The starting design is an antibody Fv that lies across a partly helical face of its target, a DUF4387 domain-containing protein from Dictyoglomus. All structures and binding outcomes here are computed predictions, not measurements.

Target: MRHKLIDLAKVIRTKNSGPFILTIDIIFKDSYVYKRLKEIDYFSKVWWAQVYGINLDDVISVIYFDPVSAVKANIKRRVPSGSPGDTDVYGAQQHAPLLEVEIDV

Starting design: VH: EVQLVQSGAEVKKPGESLKISCKGSGYTSTLYIFAWVRQMPGKGLEWMGMIYMLRSITRYSPSFQGQVTISADKSITTAYLQWSSLKASDTAMYYCARTKDPTSLEFAYWGQGTLVTVSS VL: DIVMTQTPLSSPVTLGQPASISCRSSQSIADSDGDSYLSWLQQRPGQPPRLLIYKVSNRASGVPDRFSGSGAGTDFTLKISRVEAEDVGVYYCMQVLTTPFTFGGGTKVEIK

A model of the two together, with the target as the first chain:
């Protein structure tokens, strides 16, 4: 059954962890949904590459945090935040790719 | 069961436009990655590009960037390959492929191919 | 672009005997976790490609266990332990780590 990620998530937040690294956290409302998705590695590096339209090698790490039902991804930005090639200088779109995402639970 | 059904063979003249399709069937509640692959007569396989169905983001091989357009209609689980002006050198078999699931780059499903012949 | 080089170009083999196909990449196709993103495809005469192996050594659904893959980094091998008549065709390696994804030139397996 397809759900919008934003309806399953309690929190979606992003953070620049340096000029070349974007960190994304998704914290789930329901720990059973989180556990099911973790068990099949739903938020694989491939999934993150698809969401952000980047090469697989630009997805640095994906980490699951069971106590808070959260998944974290660190991705490489090819254009540093605030550089001439950065079309999202205000960071307003750093979590925007996730707003339209639907997942099959 | 998942099947990829491609549109039928095409016979075209240089300069004509063309849009061919690749329709996925079966389970469609999860978005996938579709790729297009060219095989010229008697030659090997060439990756042309792909579309990330999740957000309709395309990635092209440099050899095909600007030469073709890859697109999709998610409502009918269909990917497209399109030329605005065909050349005789576009004569080839064109395959689509789809990933098994949204979590892998395992291109498990392949269409039957669409033969495109471009001649005057 | 990552260049994939296959050897041999042609592998005539006696029925029931093994075949071995090599694929070498121009640079590492491993991600930061050490997983190499190398697939093997089979194309029988007149047919579309078929996935045999993904991520070096994992057989795709329905692929017989006489097909096996191995390797790491830049050097990869597909083995057919006992070649059968239906194994005739062209075999391609493909890297799927970095776009553009790239194929090897192909290896024709045929019965001699």

Binder residues carry H: for the heavy chain or L: for the light chain, and unprefixed residues belong to the target. Numbering is sequential along each chain.

The heavy chain gathers around Gln50, with H:Ile33 and H:Tyr52 against it and the H:Pro102 backbone hydrogen-bonded to it. On the light chain, L:Tyr37 and L:Leu97 cover Leu56, L:Thr99 hydrogen-bonds to Asn55, and L:Asp31 and L:Asp33 form salt bridges with Lys45. This design is the first baseline, the running best on which each round builds.

In round 1, the variant with H:p.Arg59Gln, L:p.Asp31Asn and L:p.Thr99Ser has a predicted grip no tighter or looser than before. H:Gln59 keeps arginine's hydrogen bond to the Gly53 backbone, while L:Ser99 holds Asn55 through its backbone only. Neutral L:Asn31 rests against Leu56, and both Lys45 salt bridges disappear, which suggests they are not essential. The baseline stands.

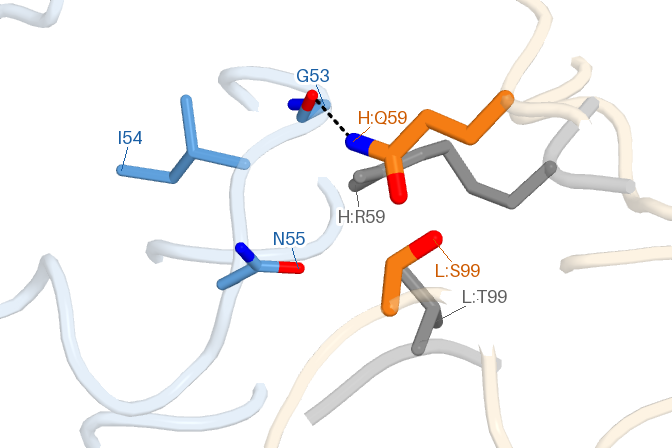
H:p.Arg59Gln and L:p.Thr99Ser beside Gly53, Ile54 and Asn55, with old side chains gray, new ones orange and target residues blue. Only one of the repeated predictions is pictured each time, with dashes for its possible hydrogen bonds; some don't hold up in repeat predictions, and the text doesn't count them.

Round 2, L:p.Ser32Val: no change in predicted binding. Valine lacks the hydroxyl that bonds serine to Lys45 and the Ile60 backbone, and only grazes them. H:Arg59 also loses its bond to Gly53. These bonds may add little, perhaps because water can replace them.

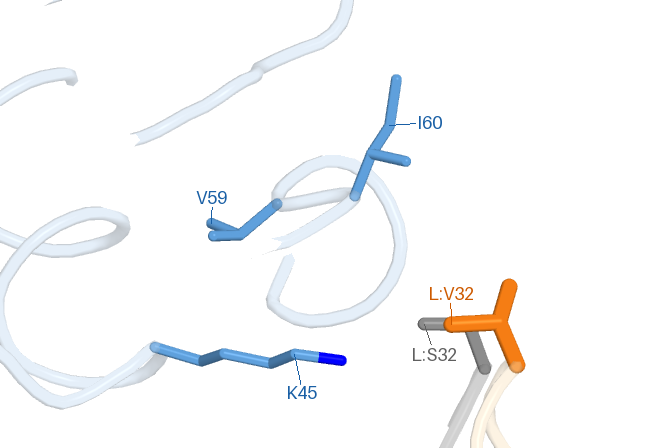
L:p.Ser32Val beside Lys45, Val59 and Ile60.

Following H:p.Ser29Gln, L:p.Ser32Met and L:p.Asp33Trp in round 3, the complex shows greatly impaired predicted binding. H:Ser29 hardly reaches Arg2, whereas both original light-chain residues make polar contacts with Lys45. Two bulky, nonpolar replacements might crowd that lysine, but the variant cannot be placed reliably, so the cause stays uncertain.

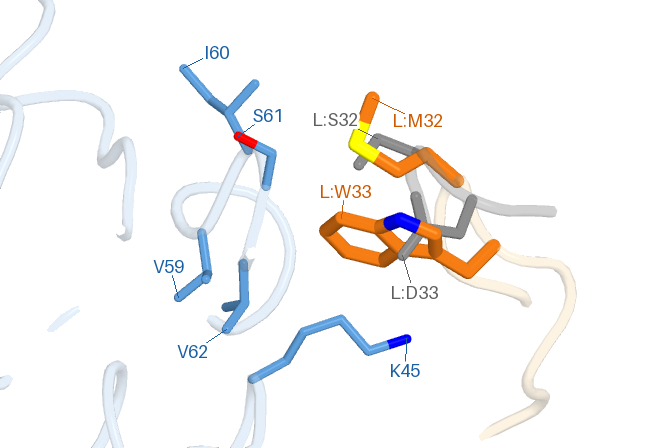
L:p.Asp33Trp and L:p.Ser32Met with Lys45 and the stretch from Val59 to Val62.

Round 4 brings H:p.Leu31Ile and H:p.Leu105Phe, and the modelled grip is tighter than before. Both leucines only skim the target. Branched H:Ile31 fits against Gln50, Val51 and Val101, and the broader H:Phe105 ring spans Val46, Gln50 and Leu56. H:Thr99 and the H:Asp101 backbone gain hydrogen bonds to Gln50, although H:Thr103 loses its bond to Ser44. Burying more nonpolar surface probably helps, but neither change can be credited alone. Both enter the baseline.

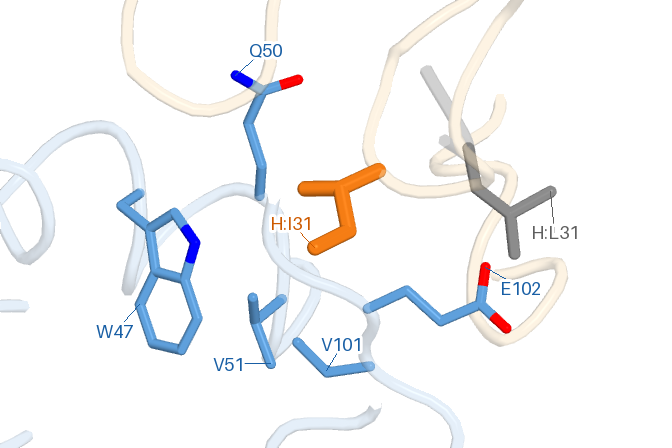
H:p.Leu31Ile near Gln50, Val51 and Val101, with the old binder laid onto the new pose.

Round 5, H:p.Ile31Thr, H:p.Tyr52Phe and H:p.Leu54Phe: a worse predicted binder. The smaller, polar H:Thr31 lets go of Val51 and Val101, and H:Phe52 has no hydroxyl to bond to the Ile54 backbone. H:Phe54 extends leucine's contact with Val51 to Pro97, Glu100 and Val101, apparently without making up for the losses.

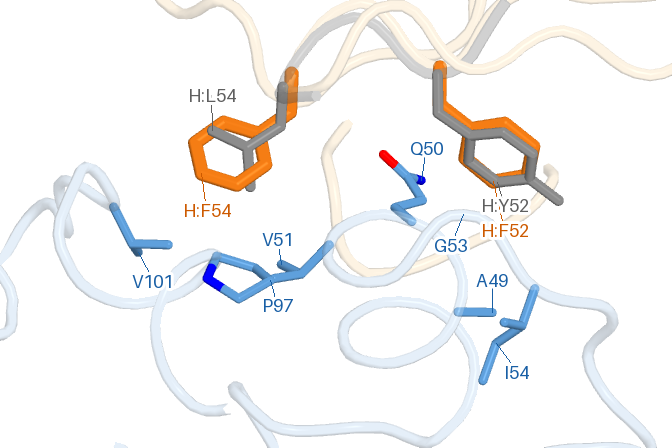
H:p.Tyr52Phe and H:p.Leu54Phe with Gln50, Val51, Gly53, Ile54 and Pro97.

After H:p.Asp101Tyr in round 6, the modelled complex shows impaired binding. The tyrosine only brushes Tyr42 and Gln50, and both this position and H:Pro102 lose their backbone hydrogen bonds to Gln50. A side chain can influence bonds it does not itself make, and here the large ring probably shifts the loop.

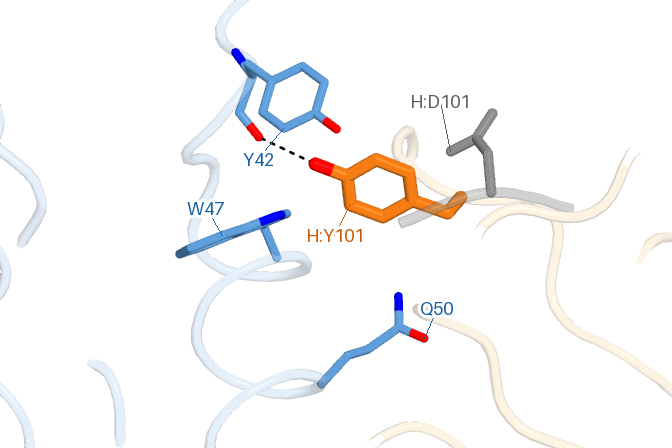
H:p.Asp101Tyr beside Tyr42, Trp47 and Gln50.

In round 7, the variant combining H:p.Tyr52Leu, H:p.Asp101Tyr and H:p.Phe105Leu has a far looser predicted grip. All three original residues touch Gln50, but no dependable arrangement emerges for their replacements. Removing two aromatic rings plausibly compounds the harm that H:Tyr101 does alone.

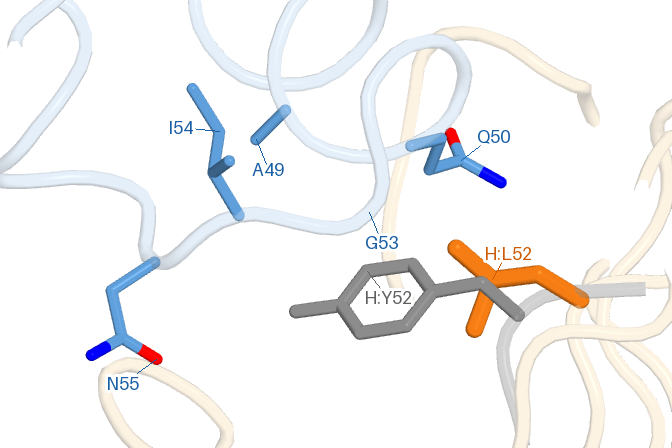
H:p.Tyr52Leu with Gln50, Gly53 and Ile54.

Round 8, H:p.Tyr32Ala, H:p.Arg55His and L:p.Asp31Gly: a worse binder, as computed. H:His55 stays against Pro97 and adds a hydrogen bond to its backbone, while the other two positions make marginal contact before and after. Elsewhere H:Lys74 gains a salt bridge with Glu100, but H:Ile31 leaves Val51, H:Tyr52 no longer packs against Ile54, and H:Thr99 loses its bond to Gln50. Gains at the rim seem a poor trade for central contacts.

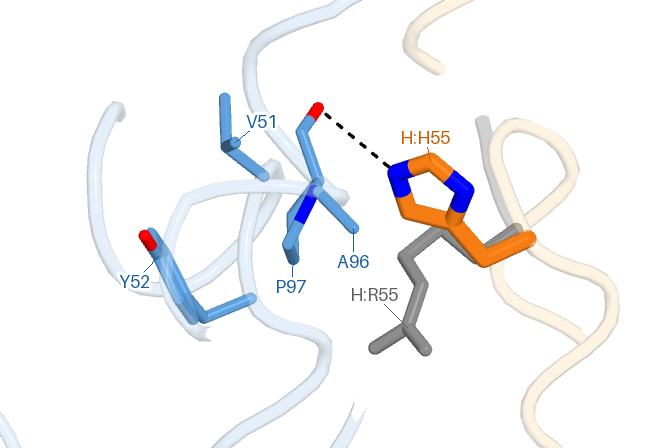
H:p.Arg55His near Val51, Tyr52, Ala96 and Pro97.

Following H:p.Leu54Tyr in round 9, predicted binding is essentially unchanged. Leucine touches Val51; tyrosine also reaches Pro97, Glu100 and Val101, and hydrogen-bonds to the Pro97 and Val101 backbones. The contacts do not explain the lack of benefit, and leucine stays.

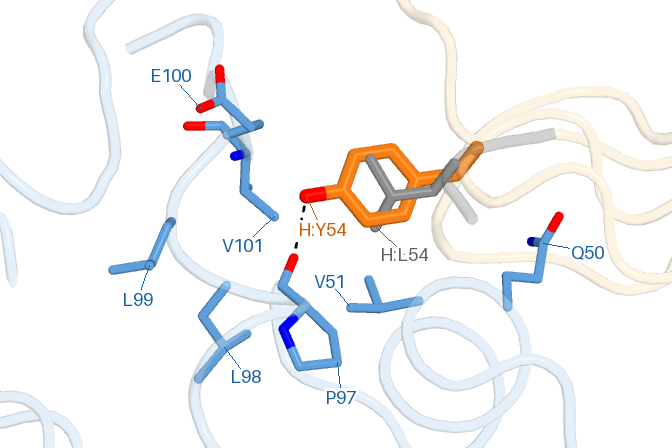
H:p.Leu54Tyr with Val51, Pro97, Glu100 and Val101.

In round 10, the L:p.Tyr37Trp variant's grip is predicted to be tighter than before. Tyrosine lies against Leu56, whereas the larger indole covers both Leu56 and Val46, the nonpolar patch that H:Phe105 also meets. This single change accounts for the gain, probably by shielding the patch more fully from water, and it joins the baseline.

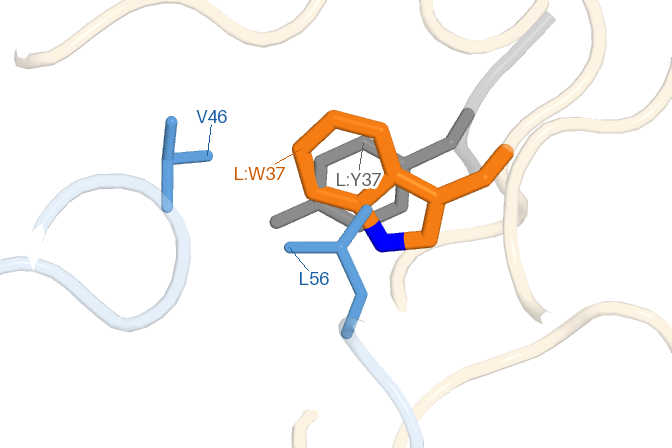
L:p.Tyr37Trp beside Val46 and Leu56.

Round 11, L:p.Phe101Tyr: no change in expected binding. Neither ring makes lasting contact with the target, so the added hydroxyl presumably finds no partner there. Phenylalanine is retained.

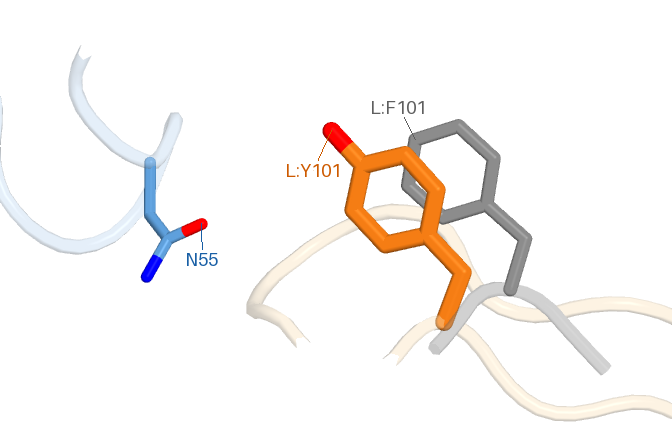
L:p.Phe101Tyr shown with Asn55.

With H:p.Asp101Ser and L:p.Thr98Tyr in round 12, the complex shows impaired predicted binding. H:Ser101 preserves the backbone bond to Gln50. L:Tyr98 gives up threonine's hydrogen bond and packing with Asn55 and leans on Asp57, while neighbouring L:Leu97 loses its backbone bond to Leu56 and its packing against Asp57. This points toward a disturbed light-chain loop, although neither change is tested alone.

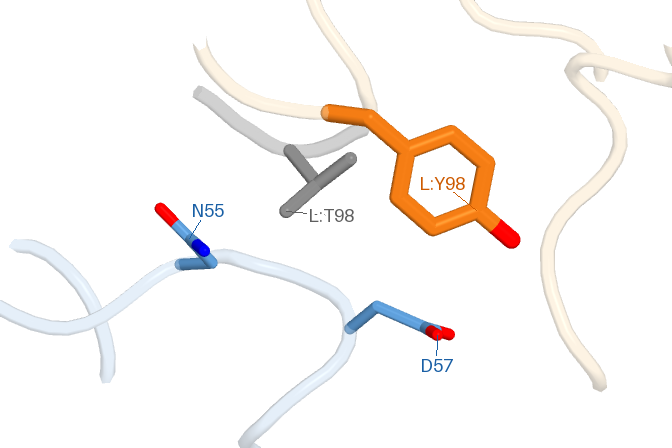
L:p.Thr98Tyr beside Asn55 and Asp57.

Round 13 pairs H:p.Asp101Arg with L:p.Trp37Thr, and the computed grip is much looser. Neither new residue keeps a steady hold on the target, so H:Asp101's backbone bond to Gln50 and the indole's cover of Val46 and Leu56 both vanish. H:Ile31 also slips off Val51 and Val101. Threonine is probably too short to reach the patch, and long, positive arginine may unsettle the heavy-chain loop.

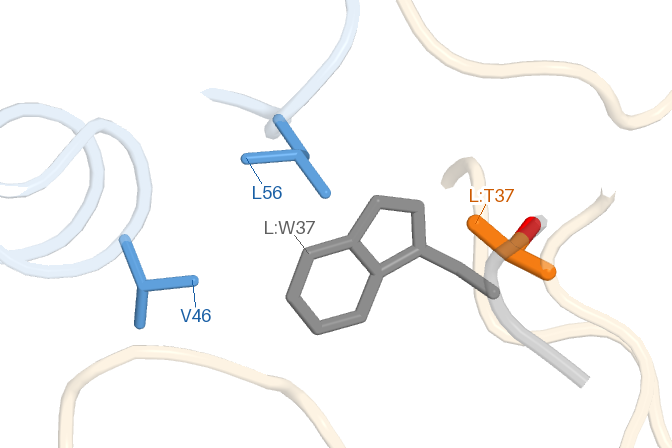
L:p.Trp37Thr beside Val46 and Leu56.

Round 14, H:p.Phe34Ile, H:p.Thr103Asn and L:p.Ser32Tyr: a better predicted binder. H:Asn103 exchanges threonine's packing against Tyr42 for a hydrogen bond to Ser44, a natural partner for an amide. L:Tyr32 trades serine's bonds to Lys45 and Ile60 for packing against nonpolar Val59 and Ile60. Neither H:Phe34 nor H:Ile34 steadily touches the target, so any effect there is likely indirect. The contributions cannot be separated, and all three are carried forward.

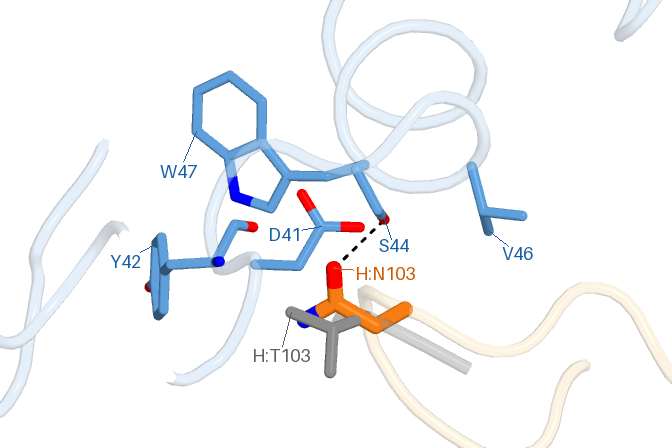
H:p.Thr103Asn near Tyr42, Ser44 and Trp47.

Following H:p.Ser104Thr in round 15, the modelled complex binds about as well as before. Both residues sit at the fringe of Val46 and Gln50, so the extra methyl group seems to bury little. L:Thr98 loses a hydrogen bond to Asp57 at no evident cost, and the baseline stands.

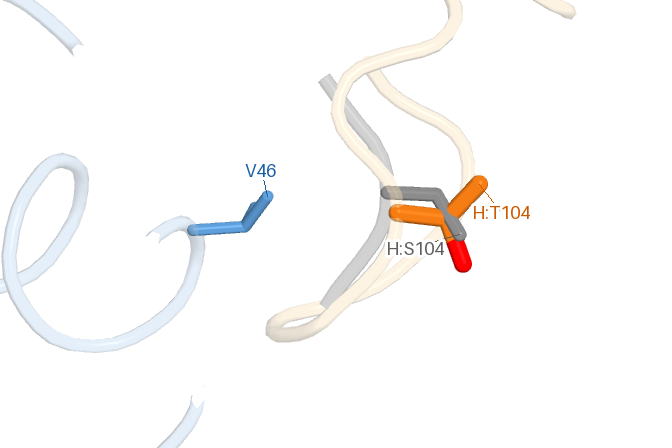
H:p.Ser104Thr beside Val46.

In round 16, the H:p.Tyr32Asn variant's predicted grip is neither tighter nor looser. Ring and amide alike only graze Gln50, suggesting that the interface depends little on this ring. The change is not kept.

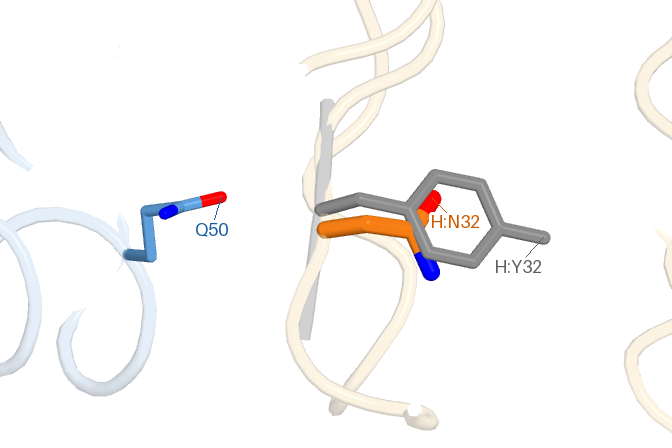
H:p.Tyr32Asn beside Gln50.

The best design overall is the round 14 variant, which has a confidently modelled interface and is predicted to bind far better than the start. It carries H:p.Leu31Ile, H:p.Phe34Ile, H:p.Thr103Asn, H:p.Leu105Phe, L:p.Ser32Tyr and L:p.Tyr37Trp.

Final design: VH: EVQLVQSGAEVKKPGESLKISCKGSGYTSTIYIIAWVRQMPGKGLEWMGMIYMLRSITRYSPSFQGQVTISADKSITTAYLQWSSLKASDTAMYYCARTKDPNSFEFAYWGQGTLVTVSS VL: DIVMTQTPLSSPVTLGQPASISCRSSQSIADYDGDSWLSWLQQRPGQPPRLLIYKVSNRASGVPDRFSGSGAGTDFTLKISRVEAEDVGVYYCMQVLTTPFTFGGGTKVEIK

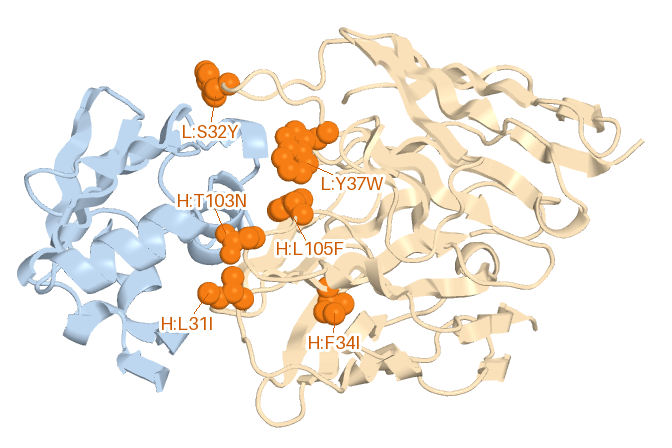
The whole final complex, with the target pale blue, the binder pale orange and side chains that differ from the start as orange spheres.

Against this target, the predictions favor large aromatic side chains over Val46 and Leu56: most clearly L:Trp37, and also H:Phe105, which helps in combination with branched, nonpolar H:Ile31 against Val51. Around Gln50 they favor hydrogen bonds from H:Thr99 and the backbones of H:Asp101 and H:Pro102, with H:Tyr52 supplying a ring for packing and a hydroxyl for Ile54. Small, polar L:Thr98 and L:Thr99 suit Asn55, next to L:Leu97's backbone bonds with Leu56 and Asp57. At the edges, aromatic L:Tyr32 and polar H:Asn103 are favored as part of a group.

The predictions argue against tyrosine in place of H:Asp101. On the weaker evidence of combined changes, they also discourage arginine there, smaller replacements for H:Ile31, H:Tyr52, H:Phe105 or L:Trp37, and bulky rings in place of L:Asp33 or L:Thr98. Extra contacts near Pro97 bring no predicted gain by themselves, so the priority is to cover the nonpolar patch while preserving the hydrogen bonds to Gln50.